Mutations in a minibinder against a Luteococcus acetyltransferase

The starting design was a 75-residue helical minibinder that laid its first two helices against a largely helical surface of a GCN5-related N-acetyltransferase from Luteococcus. All structures and binding outcomes here were computed, and none were measured.

Target sequence: MMLRTPRLLIRSLLASDQQALHDLNSHDEVQHFLRSAIPSEEEDAASLHRQLAANRLHHDLGHVVAVPAEDPSAPLVGWFHLRPGPDGDIFNPELGWRLHPSVWGQGLATEACRALLEHAFTTVQASSVTAETLAANLASRRVMARLGMAETGMRDWTSPDPVPGREQGVVQARIGLRTWLDTHEDVRSALHELQAWALKERDKSALETLRTLGMDLARIETDGVRASQDLVAELARARGIRW

Starting binder: MKETKEEKRERLMESFKEIIRELIRKGELDPMILLPLFLSYIKQARGIAGGMPAEEAIERLREYVRSGAFLARLR

In silico complex, binder last:
Amino acid sequence: MMLRTPRLLIRSLLASDQQALHDLNSHDEVQHFLRSAIPSEEEDAASLHRQLAANRLHHDLGHVVAVPAEDPSAPLVGWFHLRPGPDGDIFNPELGWRLHPSVWGQGLATEACRALLEHAFTTVQASSVTAETLAANLASRRVMARLGMAETGMRDWTSPDPVPGREQGVVQARIGLRTWLDTHEDVRSALHELQAWALKERDKSALETLRTLGMDLARIETDGVRASQDLVAELARARGIRW
Amino acid sequence: MKETKEEKRERLMESFKEIIRELIRKGELDPMILLPLFLSYIKQARGIAGGMPAEEAIERLREYVRSGAFLARLR
């Protein structure tokens, strides 16, 4: 996984990131809503090992780091995940982030997470993305709101770790594919262009089909999907289109 | 020499229209074909680097749609 934003290069986690991740995790303000104590080097090494192993299972999901786009050799400034949801659900992944305190207050969490959401919906073709944070973590909740995520529920903090604010519980948030499509001007403009084109072609079935894409696909039966997807792939190859 | 972002978007849109025309000629046009294709168009038009080859991405989507979870979550 490699994503570029105006200020960031987001890349897959590497074993060589161990020290930089431990340095990031060694800030009290980074840990404030995550755990009560700074993790040891051994704890961070063990976590990194598990994350690298998990990343080998899914090319387009897992843990990633952000480095400055202008100097990718510079120390990482953030650690992110877009990982499979409960029971290994790769089409409803979970989003999470940590930034180095030196880059807080610059909109970088939102910038990186927007790129990760775009990747989730256009590359993974996920149906939704979820995130969680302590209810007391207002900064993270503002990031979720800026991403267009809706707060969908609360759960109790179940760890014995006495993290500050745990008594207020954990906020759960979600953004679905439809909401993501509806909130982007270029997506709406592309749909409108296709609809106008279908009207010029005087094909009522094409126009109705394109309008359904802009509204809701839930009423569509799946029985023909495999054969149709094979046809789409065959047509794309014959036309030299790479999707 | 290098294609602009708008020129790329226009080329990809025209390619998408040609695929839709072929689906219409074959009587195979439906929303379940168009959604994964449209998402792939958006990815390419935005110039997102990385990811898997298109054939592999389509295969993953087929598995997800076959499971039924894709349509249920769009409601």

On binder helix 1, M13, F16 and I20 covered the area around target L194 and W197, while R9, K17 and R21 formed salt bridges with target E193 or E201. Helix 2 set L34, L35 and F38 against a leucine-rich target surface, passed target Q125, and reached target E118 and D186 through R46. Mutations always refer to the binder, and each variant was made from the best design so far, called the parent.

1. R21Y/I58V changed a helix 1 arginine that lay against target W197 and paired with E201, along with a helix 3 isoleucine that had no consistent target contact. The mutations were predicted to compromise affinity severely. The variant could not be placed reliably on the target. Losing the salt bridge may have mattered, but so may altered packing within the binder at position 58.

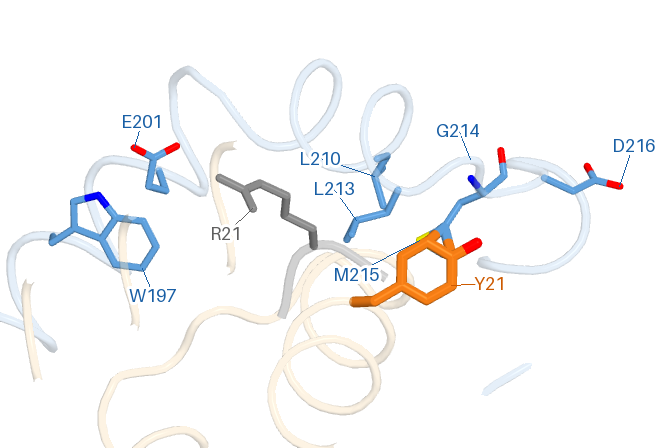
R21Y is shown with nearby target residues including W197 and E201, with the old side chain gray, the new one orange and the target's residues blue. Dashes in these pictures mark polar contacts in a single prediction; the discussion ignores those that don't recur across predictions.

2. L39T replaced a helix 2 leucine that rested against target Q125 and L177. Against the target, this variant was predicted to perform far worse than the parent, and no dependable binding mode emerged. Threonine is shorter, more polar and less suited to a helix, so it probably served this partly hydrophobic site poorly.

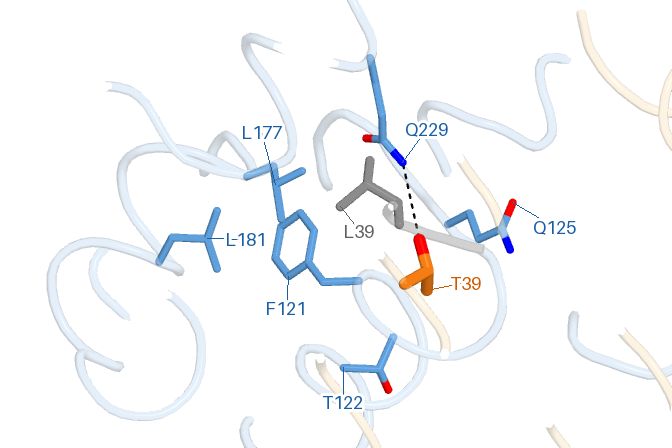
L39T is shown with target F121, T122, Q125 and L177.

3. I24R/L35M altered I24, which touched target D203 and A206 from helix 1, and L35, which met target L213 and L217 from helix 2. The variant's modelled grip was tighter than before, and it became the parent. The binder shifted, R24 formed a salt bridge with D203, and M35 contacted target L177, L181 and L213. Giving the aspartate a charged partner plausibly helped, although the two mutations were not tested separately.

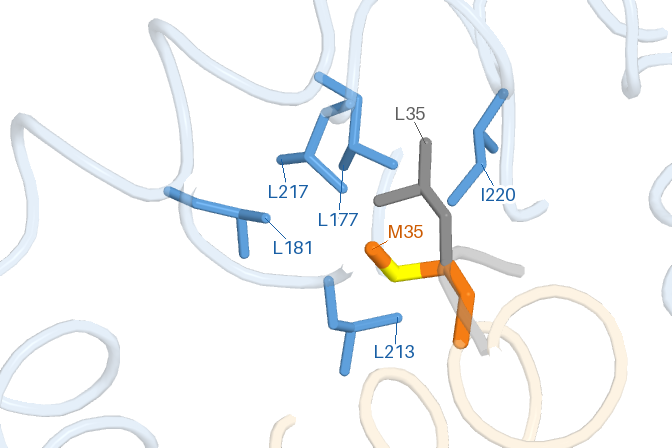
L35M is shown among target L177, L181, L213, L217 and I220.

4. P36M/F38K changed two helix 2 residues. P36 made a backbone hydrogen bond to target Q125 and touched L231, while F38 sat among target V187, A190, L191, L194 and L213. In terms of predicted binding, the pair was a large step backward, with no convincing placement on the target. Burying a charged lysine in that nonpolar pocket would probably be costly, though removing the proline may also have hurt.

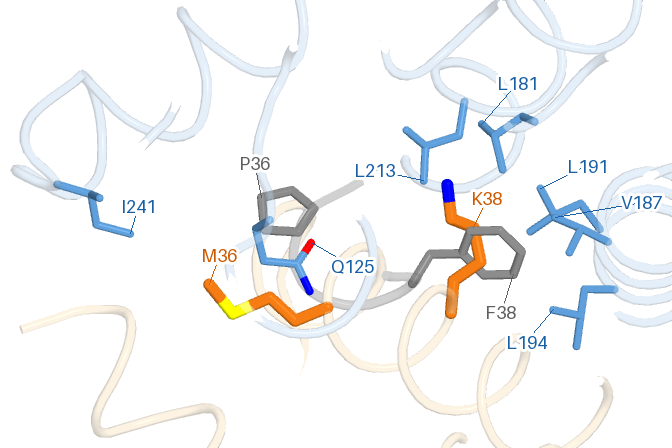
F38K and P36M are shown with target residues including Q125, V187, L191, L194 and L213.

5. M35L/S40N restored leucine where M35 touched target L177, L181 and L213, and replaced a helix 2 serine that hydrogen-bonded to target Q125. This binder was predicted to bind more strongly than the parent and took its place, carrying I24R/S40N forward. In the shifted complex, L35 contacted L177 and L213, N40 only grazed target W243, and binder M32 reached target V232. Neither mutation could be credited alone, but methionine at 35 was apparently dispensable.

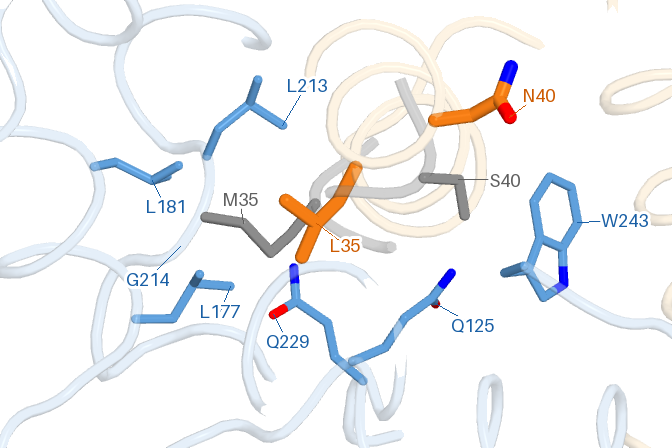
M35L and S40N are shown with target residues including Q125, L177, L213 and W243.

6. P36S replaced the helix 2 proline, which in this parent only brushed target Q125 and W243. The mutation sharply compromised predicted affinity. S36 hydrogen-bonded to Q125 through both backbone and side chain, but the binder moved: M32 lost target V232, F38 lost target L213, and R46 exchanged target W180 for H184. Proline may have mattered by shaping the helix so that other residues fitted, a role that hydrogen bonds could not replace.

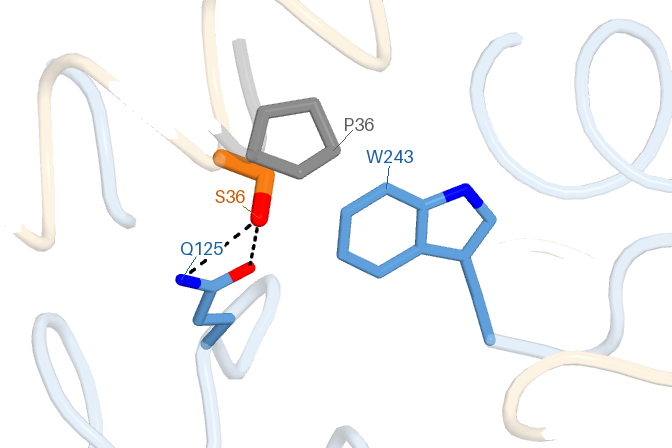
P36S is shown beside target Q125 and W243.

7. F16L changed a helix 1 phenylalanine that leaned on target L194. Against the target, the variant was predicted to perform far worse than the parent. L16 still touched L194, and as the binder shifted, P31 gained target T212, R46 gained target H184 and M32 lost target V232. These contacts did not explain so large a loss. The aromatic ring may have supported the binder's own core.

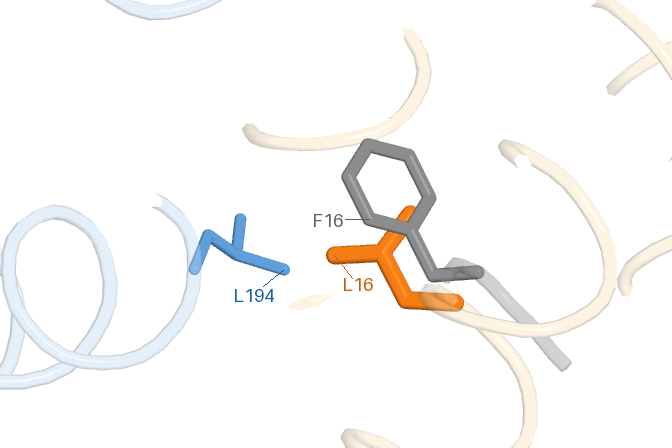
F16L is shown next to target L194.

8. L37M/R46Q altered L37, in light contact with target W243, and R46, which lay against target W180 and formed salt bridges with E118 and D186. The variant's computed grip was much looser than before, and its position on the target was uncertain. Neutral glutamine cannot balance two acidic side chains, which made R46Q the likelier cause, although L37M could not be excluded.

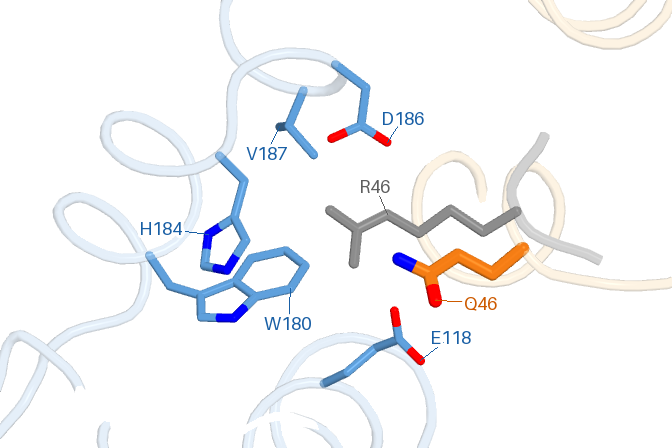
R46Q is shown with target E118, W180, H184 and D186, with the variant laid onto the parent's pose.

9. R21L/N40D changed R21, which in this parent rested on target W197, and N40, which skimmed target W243. In terms of predicted binding, this was a step backward. L21 kept the W197 contact and D40 settled against W243, while a shift separated binder M32 from target V232. Removing a positive charge near target E201 or adding a negative one beside a tryptophan could each have contributed.

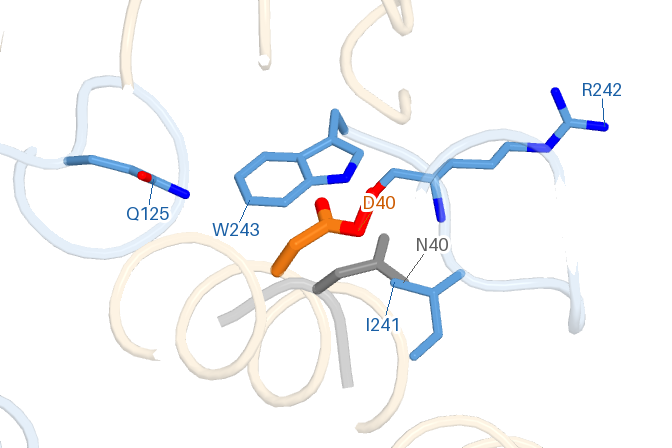
N40D is shown with target Q125, I241, R242 and W243.

10. K17W/F38I replaced K17, which paired with target E193 and lay along L194 and W197, and F38, which occupied the pocket lined by target V187, A190, L191, L194 and L213. This binder was expected to bind far more weakly than the parent, and it gave no trustworthy complex. Tryptophan cannot form the salt bridge, and isoleucine probably filled the pocket less well. Either could have accounted for the loss.

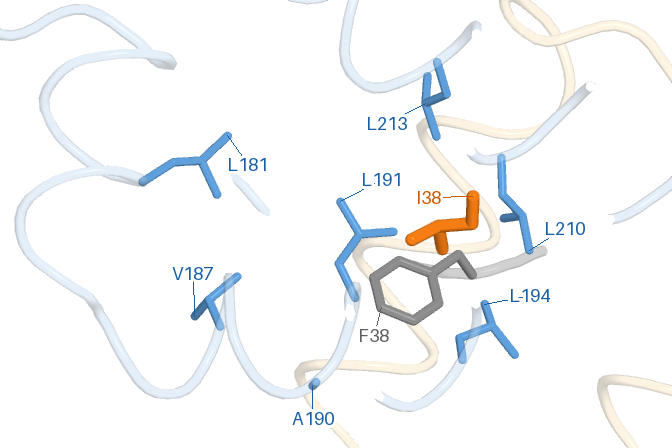
F38I is shown among target V187, A190, L191, L194 and L213.

11. L39Q/R73M changed L39, then touching target Q125, and R73 on helix 4, which formed a salt bridge with target E234. The mutations greatly compromised predicted affinity. Q39 stayed against Q125 and hydrogen-bonded to the backbone of target F121, but M73 made no lasting contact. The binder also shifted, taking L35 off target L177 and F38 off target L191. As with L39T, a polar residue at 39 seemed unsuitable, although the lost salt bridge offered another explanation.

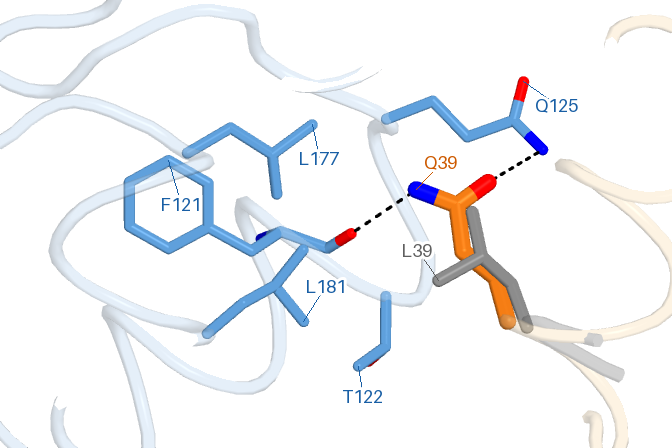
L39Q is shown with target F121, T122, Q125 and L177.

12. P36M/R46L replaced the proline lying lightly against target Q125 and W243 and the arginine that bridged target E118 and D186 beside W180. The variant was predicted to perform far worse than the parent, and no clear binding arrangement was found. Leucine offered the acidic pair no charge, and methionine may have changed the shape of helix 2. Their effects could not be separated.

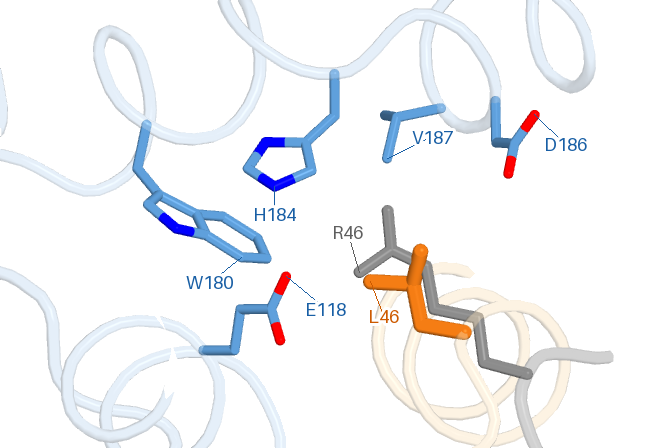
R46L is shown with target E118, W180, H184, D186 and V187.

13. K17G/D30L altered K17, in contact with target E193, L194 and W197, and the loop residue D30, which just reached target T209. The variant's modelled grip was far looser than before, with no reliable placement. Glycine removed the salt bridge and side-chain packing and may have destabilized helix 1. Losing an aspartate just before helix 2 could also have unsettled the start of that helix.

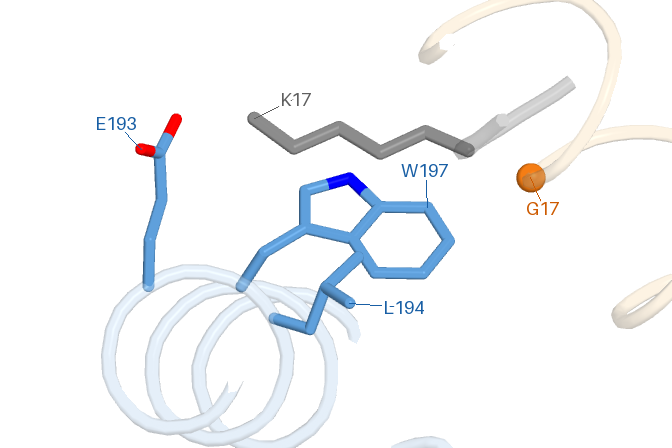
K17G is shown with target E193, L194 and W197, with the variant laid onto the parent's pose.

14. P36E put glutamate in place of the proline that grazed target Q125 and W243. In terms of predicted binding, it was a large step backward. E36 made only faint contact with Q125. The binder moved so that P31 gained target T212, but K17, F38 and R46 lost target L194, L213 and W180, respectively. The last two losses also occurred with P36S, which supported the idea that proline positioned helix 2.

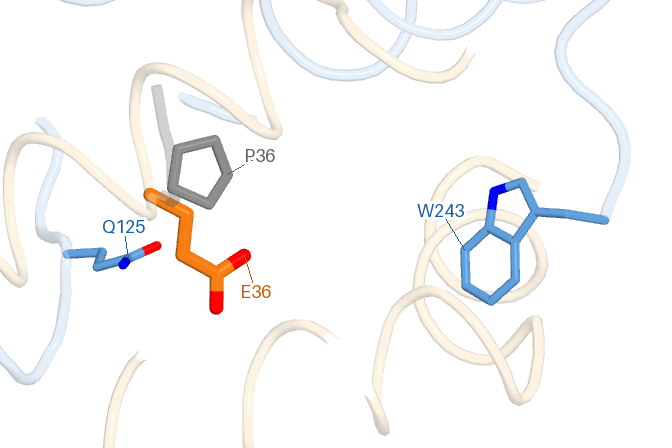
P36E is shown beside target Q125 and W243.

15. E3L changed a loop glutamate near the binder's N terminus that had no persistent target contact. This binder was predicted to bind more strongly than the parent, and the mutation was kept. L3 made no persistent contact either, but the complex shifted. Binder P31, I33 and L35 gained target T212, L235 and L217, respectively, while binder K17, M32 and I48 lost target L194, V232 and E118. No direct contact at position 3 explained the improvement.

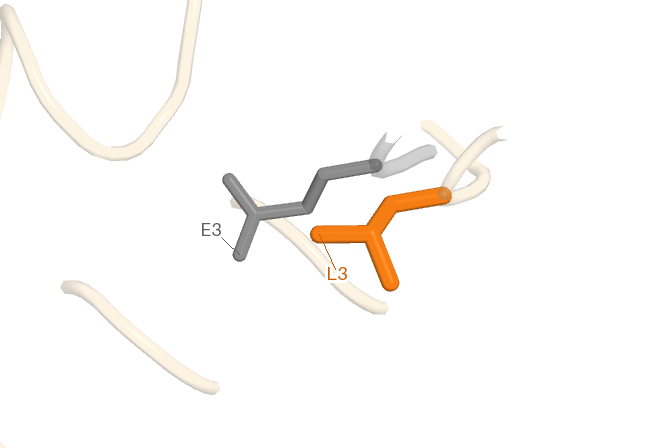
E3L is shown with no target residue close enough to be drawn.

The best design overall was variant 15, which carried E3L/I24R/S40N. It was predicted to bind far better than the starting design, and its interface was modelled with confidence.

Final binder: MKLTKEEKRERLMESFKEIIRELRRKGELDPMILLPLFLNYIKQARGIAGGMPAEEAIERLREYVRSGAFLARLR

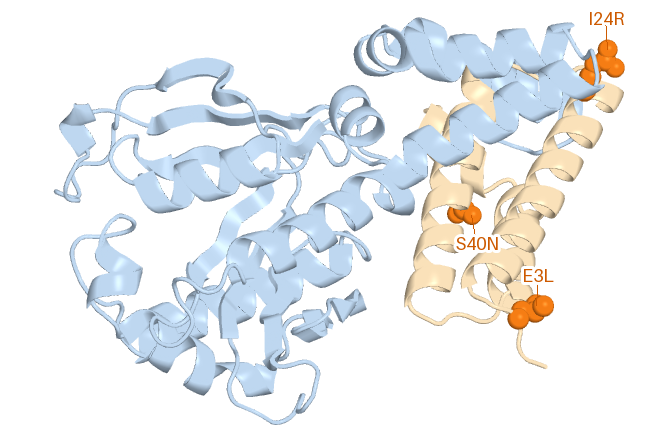
The final complex is shown with the target pale blue, the binder pale orange and the side chains changed by E3L/I24R/S40N as orange spheres.

Against this target, the predictions favored a hydrophobic center on binder helix 2: L34 and L35 against the surface around target L213, an aromatic F38 in the pocket between target V187 and L194, and a nonpolar L39 beside target Q125 and L177. Single mutations gave the clearest support for keeping L39, P36 next to target Q125, and F16 against target L194. In the final model, helix 4 added hydrophobic contacts through L71 and L74 near target V232 and L235.

Around that center, the predictions favored positive side chains facing the target's acids: R9 and K17 at E193, R21 at E201, R24 at D203, and R46 between E118 and D186. The long side chains of K17, R21 and R46 also covered target tryptophans, although the evidence for these charged positions came only from modelled contacts and paired mutations. The changes to avoid were replacing P36, shrinking F16 and making position 39 polar, and probably also shrinking or charging F38 and removing the basic residues. New hydrogen bonds near target Q125 did not rescue predicted binding when packing was lost elsewhere.